The target was the cytotoxic translational repressor of a toxin-antitoxin stability system from Thermoflexus.

Target sequence: MLTIRFSRKALKDLERLPTKHRQQILEHIALLAEEANPRLTKIRHDRGLLLSHRAGEYRLYVQRGRGLLQILGIRKRNDAYR

Starting antibody Fv, numbered sequentially along each chain: VH: EVQLVESGGGLVQPGGSLRLSCAASGFDISNEVMHWVRQAPGKGLEWVGWIYASSGSADYADSVKGRFTISADTSKNTAYLQMNSLRAEDTAVYYCARLLPFRNYWGQGTLVTVSS VL: DIQMTQSPSSLSASVGDRVTITCRASQDIYLFLAWYQQKPGKAPKLLIYSSKILKSGVPSRFSGSGSGTDFTLTISSLQPEDFATYYCQQYVSRPYTFGQGTKVEIK

All structures and outcomes here were predicted by computer, and none was checked by experiment.

## Candidate 1

Heavy-chain Leu100→Gly/Arg103→Thr was predicted to bind far less favorably than the starting design, which remained the running best. Leu100 had rested against target Ala30, Leu31 and Glu34, while Arg103 only grazed target Leu31. No reliable pose emerged, plausibly because glycine left that helical patch uncovered.

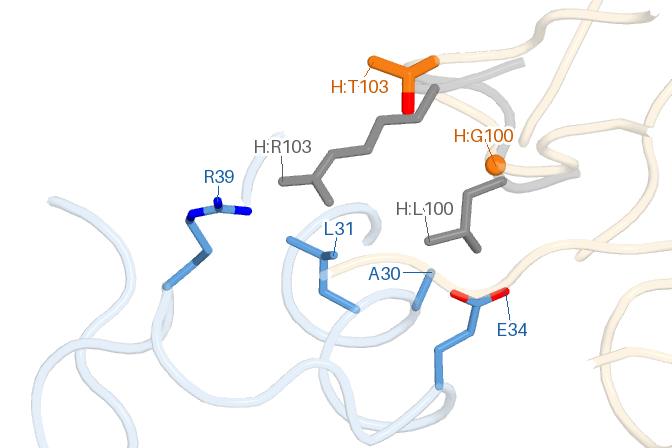
Heavy-chain Leu100→Gly/Arg103→Thr on the earlier pose, with old side chains gray, new ones orange, and target Ala30, Leu31, Glu34 and Arg39 blue. Throughout, dashed lines are the polar contacts of just the one model drawn; some don't hold up in repeat predictions, and the text doesn't count them.

## Candidate 2

For predicted binding, light-chain Tyr30→Ile/Ser93→Val was highly detrimental. Tyr30 had lain against target Arg5, Phe6 and Leu11 and hydrogen-bonded to the Phe6 backbone, while Ser93 touched target Thr3. The new pose was uncertain, but isoleucine offers neither tyrosine's broad ring nor its hydroxyl.

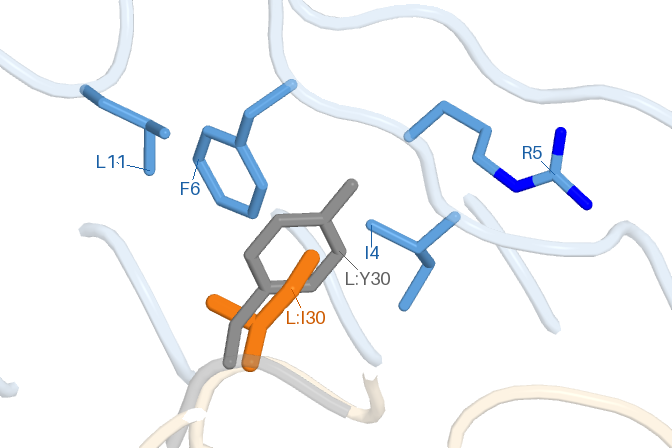
Light-chain Tyr30→Ile on the earlier pose, beside target Arg5, Phe6 and Leu11.

## Candidate 3

Heavy-chain Leu100→His with light-chain Tyr30→Ala seemed to leave predicted affinity much lower. The antibody could not be placed reliably. Polar histidine may have suited target Ala30 and Leu31 poorly, and alanine was probably too short to cover target Phe6 and Leu11.

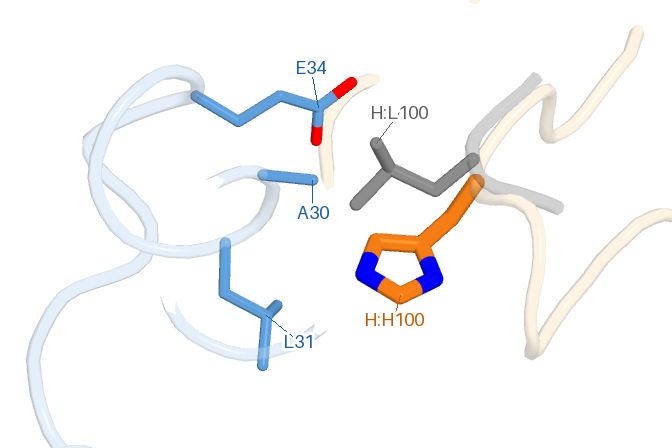
Heavy-chain Leu100→His on the earlier pose, beside target Ala30, Leu31 and Glu34.

## Candidate 4

Light-chain Lys52→Glu/Arg94→Ser shifted modelled binding favorably, and both edits entered the running best. Lys52 had lacked a steady partner, whereas glutamate formed a salt bridge with target Arg22. Ser94 gave up arginine's packing and hydrogen bond with target Met1. Elsewhere, light-chain Tyr49 engaged target Glu27, and heavy-chain Glu32 came near the like-charged target Glu34. The new salt bridge may have outweighed the costs, though neither edit was tested alone.

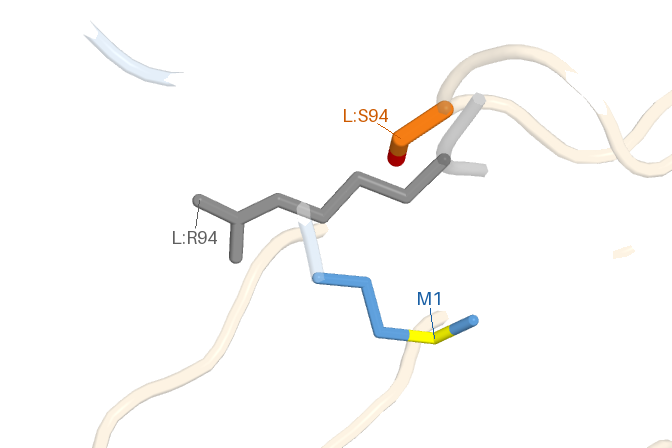
Light-chain Arg94→Ser beside target Met1.

## Candidate 5

Heavy-chain Arg98→Gln/Phe102→Asp with light-chain Tyr30→Phe/Val92→Leu performed far worse in the predictions than the running best. No dependable pose was found. The edits removed the charge behind Arg98's salt bridge to target Glu34, along with Tyr30's hydroxyl. They also put an acid where Phe102 had met target Glu27 and added bulk beside target Ile4. Any of these could have hurt.

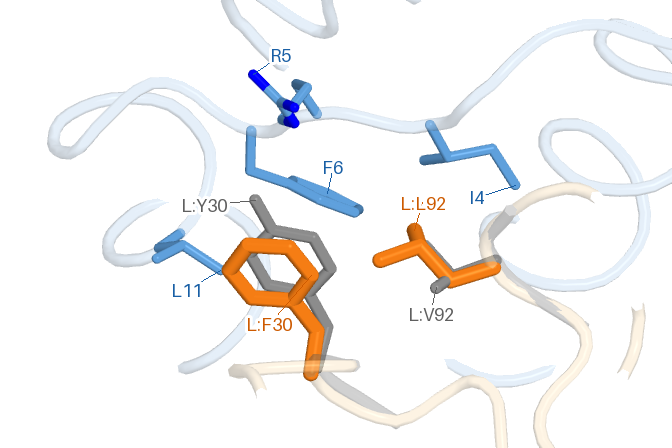
Light-chain Tyr30→Phe/Val92→Leu on the earlier pose, beside target Ile4, Arg5, Phe6 and Leu11.

## Candidate 6

Following heavy-chain Phe102→Arg with light-chain Ile53→Ser, the modelled complex was about equally stable, so the running best stood. Arg102 traded packing against target Glu27 and Leu31 for a salt bridge to Glu27. Ser53 hydrogen-bonded to target Gln23, which isoleucine had leaned on. Polar contacts apparently made up for the lost packing.

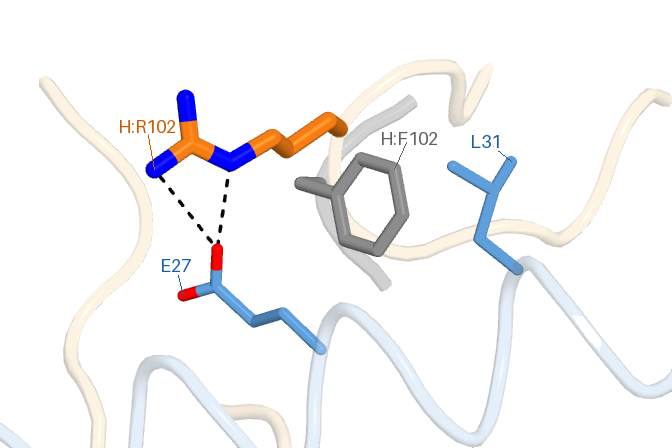
Heavy-chain Phe102→Arg beside target Glu27 and Leu31.

## Candidate 7

In simulations, heavy-chain Tyr52→Lys with light-chain Phe32→Leu was predicted to bind about as favorably as the running best and was not kept. Tyr52 had hydrogen-bonded to the target backbone at Met1, Ala33 and Glu34, whereas lysine did so at Glu34 and Glu35. Leu32 held target Ile4 and Phe6 but lacked the ring's reach to Leu26 and Ile29. A smaller hydrophobic side chain seemed tolerable there.

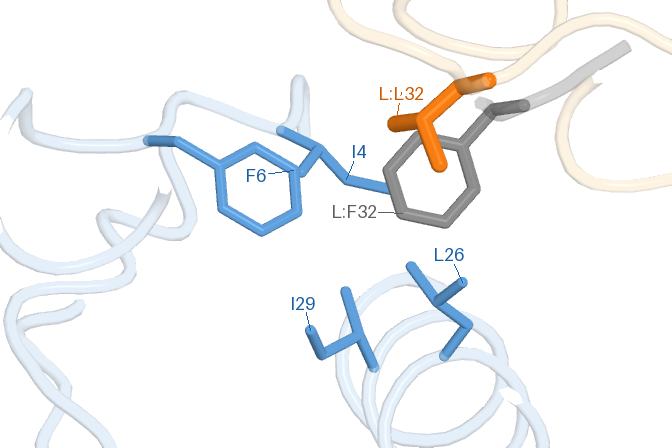
Light-chain Phe32→Leu beside target Ile4, Phe6, Leu26 and Ile29.

## Candidate 8

As far as computed binding went, light-chain Phe32→Asn/Tyr49→Asn was severely detrimental. Phe32 had covered the target's hydrophobic cluster of Ile4, Phe6, Leu26 and Ile29, and Tyr49 had touched and hydrogen-bonded to target Glu27. The pose became uncertain, perhaps because asparagine was too polar for the first site and too short for the second.

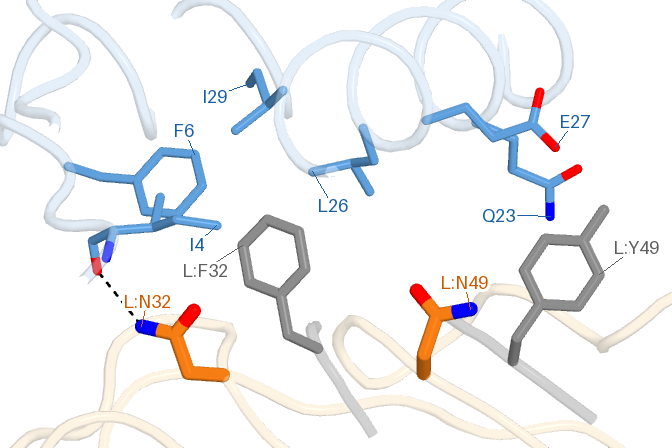
Light-chain Phe32→Asn/Tyr49→Asn with target Ile4, Phe6, Leu26, Glu27 and Ile29.

## Candidate 9

Heavy-chain Glu32→Asn/Leu100→Ala with light-chain Tyr30→Met/Leu31→Phe appeared to leave expected affinity far lower. No trustworthy pose remained. Removing the negative charge near target Glu34 might have helped, but the edits also shortened Leu100, removed Tyr30's ring and enlarged the side chain facing target Leu26.

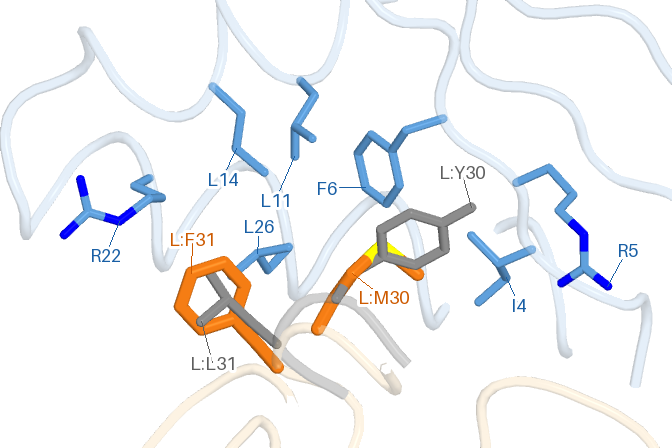
Light-chain Tyr30→Met/Leu31→Phe with target Arg5, Phe6, Leu11 and Leu26.

## Candidate 10

Heavy-chain Arg98→Lys with light-chain Tyr49→Phe left predicted binding roughly where it was, and neither edit was kept. Lysine preserved the salt bridge to target Glu34, suggesting that either positive side chain could serve. Phe49, lacking a hydroxyl, lost the hydrogen bond to target Glu27 and only brushed it, while the heavy-chain Val33 backbone gained one to target Glu34.

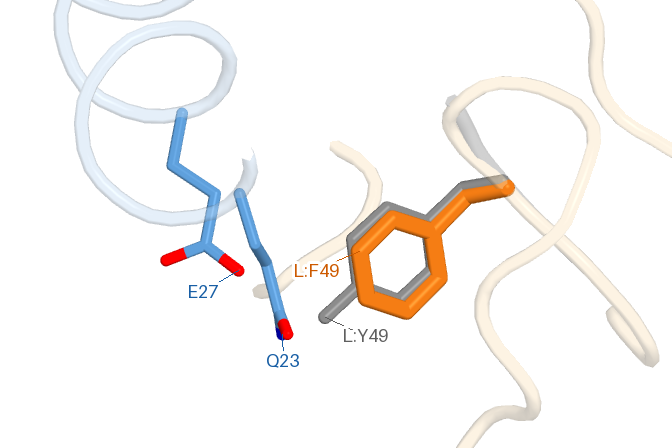
Light-chain Tyr49→Phe beside target Gln23 and Glu27.

## Candidate 11

Against the target, light-chain Ser50→Trp/Val92→His was predicted to perform far worse than the running best. Ser50 had skimmed target Leu26, and Val92 had sat against target Ile4, their backbones joined by a hydrogen bond. Either larger side chain could have crowded the interface, although there was no reliable pose to confirm it.

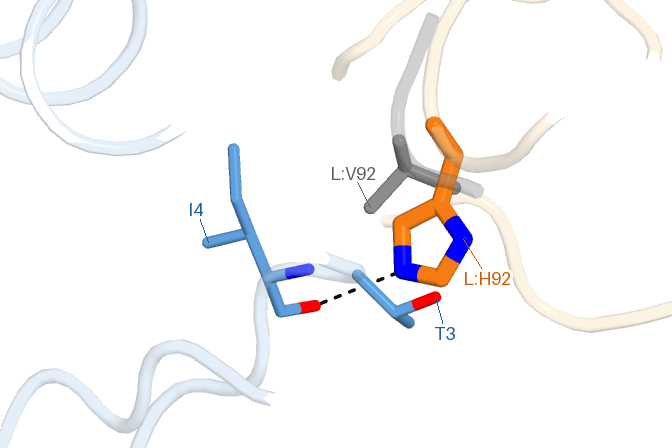
Light-chain Val92→His beside target Thr3 and Ile4.

## Candidate 12

Following heavy-chain Glu32→Lys/Ala53→Pro with light-chain Ile53→Phe/Val92→Ala, the computed complex was more stable, and all four edits joined the running best. Neither new heavy-chain residue made a steady contact, but Lys32 removed the like-charge pairing with target Glu34.

Light-chain Phe53 kept isoleucine's contact with target Gln23 and also reached Thr19. Ala92 gave up packing against target Ile4 but retained the backbone hydrogen bond. Light-chain Ser50 and Tyr91 settled against target Leu26 and Ala30, respectively. Less repulsion and broader packing may both have contributed.

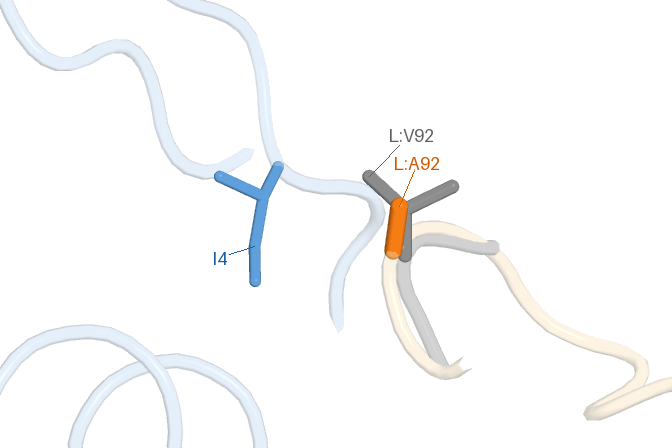
Light-chain Val92→Ala beside target Ile4.

## Candidate 13

Heavy-chain Val33→Ala/Phe102→Val with light-chain Leu31→Ile/Phe53→Arg was predicted to bind less favorably than the running best. Ala33 still touched target Met1, and Ile31 still touched target Leu26. Arg53 exchanged the ring's packing for a salt bridge to target Glu27, while Val102 lost hold of target Glu27 and Leu31.

The pose shifted, adding heavy-chain contacts with target Glu35 through Asn37 but breaking light-chain Tyr30's hydrogen bond and some packing on target Ile29 and Ala30. The new polar contacts apparently could not repay those losses.

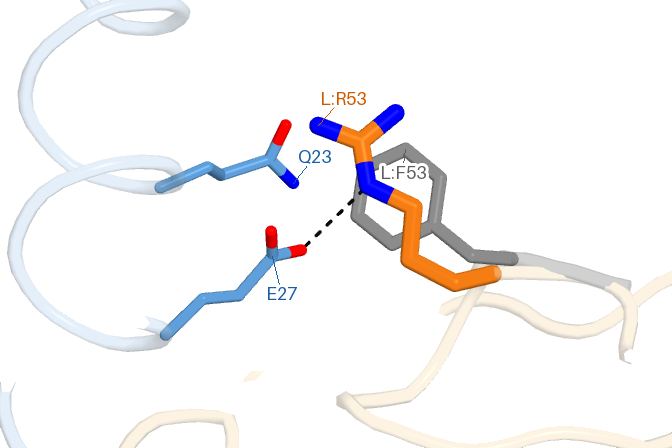
Light-chain Phe53→Arg beside target Gln23 and Glu27, with the old binder laid onto the new pose.

## Candidate 14

For modelled binding, heavy-chain Tyr52→Leu with light-chain Ser93→Val was about neutral, leaving the running best unchanged. By now Tyr52 rested on target Ala36, and leucine did the same. Val93 stayed against target Thr3 without serine's hydrogen bond, a loss perhaps offset by a new bond from the light-chain Ser94 backbone to that threonine.

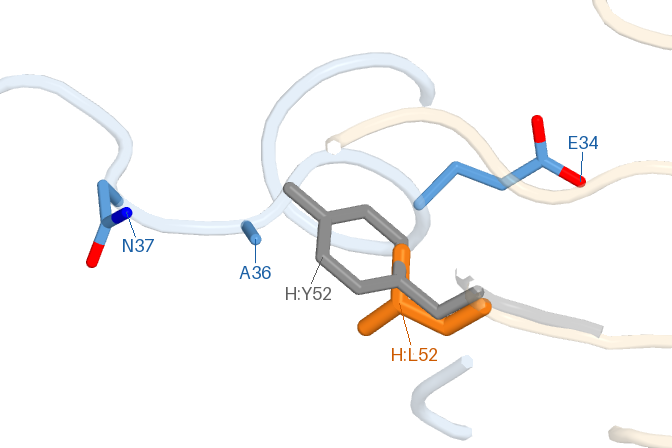
Heavy-chain Tyr52→Leu beside target Glu34, Ala36 and Asn37.

## Candidate 15

Heavy-chain Tyr52→Leu with light-chain Pro95→Leu seemed to leave predicted affinity higher, and both edits entered the running best. Leu52 again met target Ala36. Neither proline nor leucine at position 95 touched the target steadily, but neighboring Ser94 gained packing with target Met1 and Leu2 and a backbone hydrogen bond to Thr3. Light-chain Tyr91 and Ser93 lost contacts.

Since Tyr52→Leu had also appeared in a neutral pair, replacing the rigid proline may have helped by letting the loop settle differently.

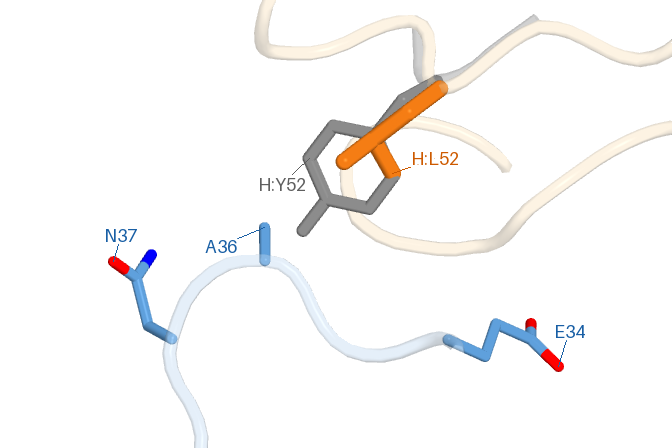
Heavy-chain Tyr52→Leu with target Glu34, Ala36 and Asn37.

## Candidate 16

Placed in the running best, heavy-chain Ser55→Thr with light-chain Phe32→Leu left computed binding about the same and was not retained. Thr55 grazed target Ala36, where serine had made no steady contact. Leu32 again held only target Ile4 and Phe6. Light-chain Tyr30 lost its hydrogen bond and light-chain Leu31 its packing, so the contacts did not explain the even outcome.

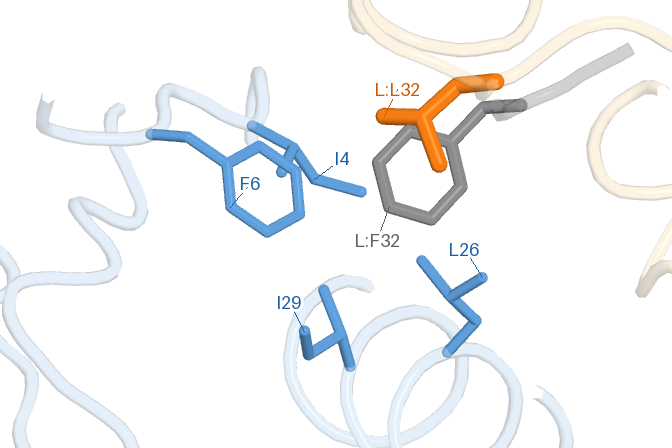
Light-chain Phe32→Leu with target Ile4, Phe6, Leu26 and Ile29.

## Candidate 17

Heavy-chain Leu52→Lys with light-chain Ser94→Lys performed on par with the running best in the predictions and did not replace it. Lys52 touched target Glu35 as well as Ala36. Lys94 lost serine's side-chain hydrogen bond to target Thr3 but kept the backbone one, along with packing against target Met1 and Leu2. Both positions seemed accommodating.

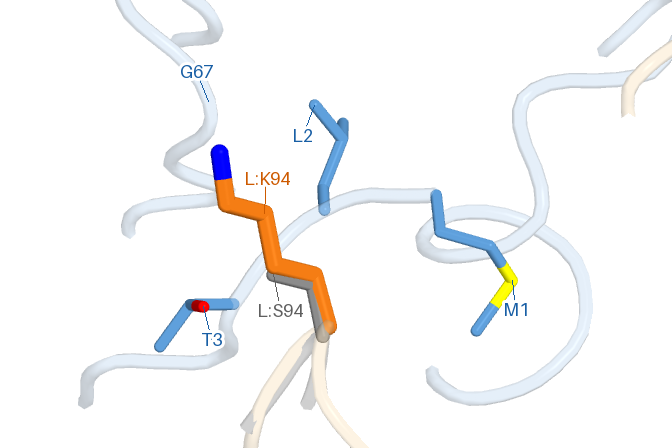
Light-chain Ser94→Lys beside target Met1, Leu2 and Thr3.

## The overall best

Candidate 15 was the overall best, with a confidently modelled interface and far better predicted binding than the start. It carried heavy-chain Glu32→Lys/Tyr52→Leu/Ala53→Pro and light-chain Lys52→Glu/Ile53→Phe/Val92→Ala/Arg94→Ser/Pro95→Leu.

Final sequence: VH: EVQLVESGGGLVQPGGSLRLSCAASGFDISNKVMHWVRQAPGKGLEWVGWILPSSGSADYADSVKGRFTISADTSKNTAYLQMNSLRAEDTAVYYCARLLPFRNYWGQGTLVTVSS VL: DIQMTQSPSSLSASVGDRVTITCRASQDIYLFLAWYQQKPGKAPKLLIYSSEFLKSGVPSRFSGSGSGTDFTLTISSLQPEDFATYYCQQYASSLYTFGQGTKVEIK

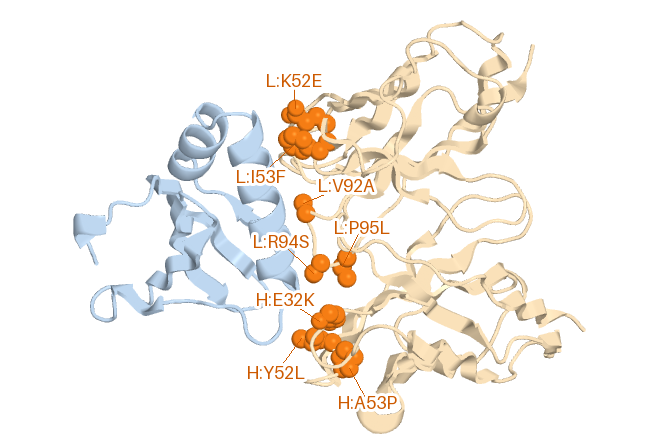
The final complex, with the target pale blue, the binder pale orange and side chains that differ from the start as orange spheres.

## What the predictions favored

The predictions favored hydrophobic cover over the target's first strand and adjoining helices. Light-chain Tyr30 and a phenylalanine or leucine at light-chain 32 covered the area around target Phe6. Heavy-chain Leu100 and Phe102 covered target Glu27, Ala30 and Leu31, and light-chain Phe53 extended the packing to target Thr19. Heavy-chain Val33, His35 and Trp50 and light-chain Tyr96 surrounded target Met1.

Around that core, the favored designs matched charges, with arginine or lysine at heavy-chain 98 for target Glu34, no acid at nearby heavy-chain 32, and glutamate at light-chain 52 for target Arg22. A small residue at light-chain 92 paired with the target Ile4 backbone.

The changes to avoid were replacing light-chain Tyr30 or heavy-chain Leu100, making light-chain 32 polar, and adding bulk at light-chain 50 or 92. Each appeared only in candidates predicted to bind far worse, though always alongside other edits, so its individual cost remained an inference.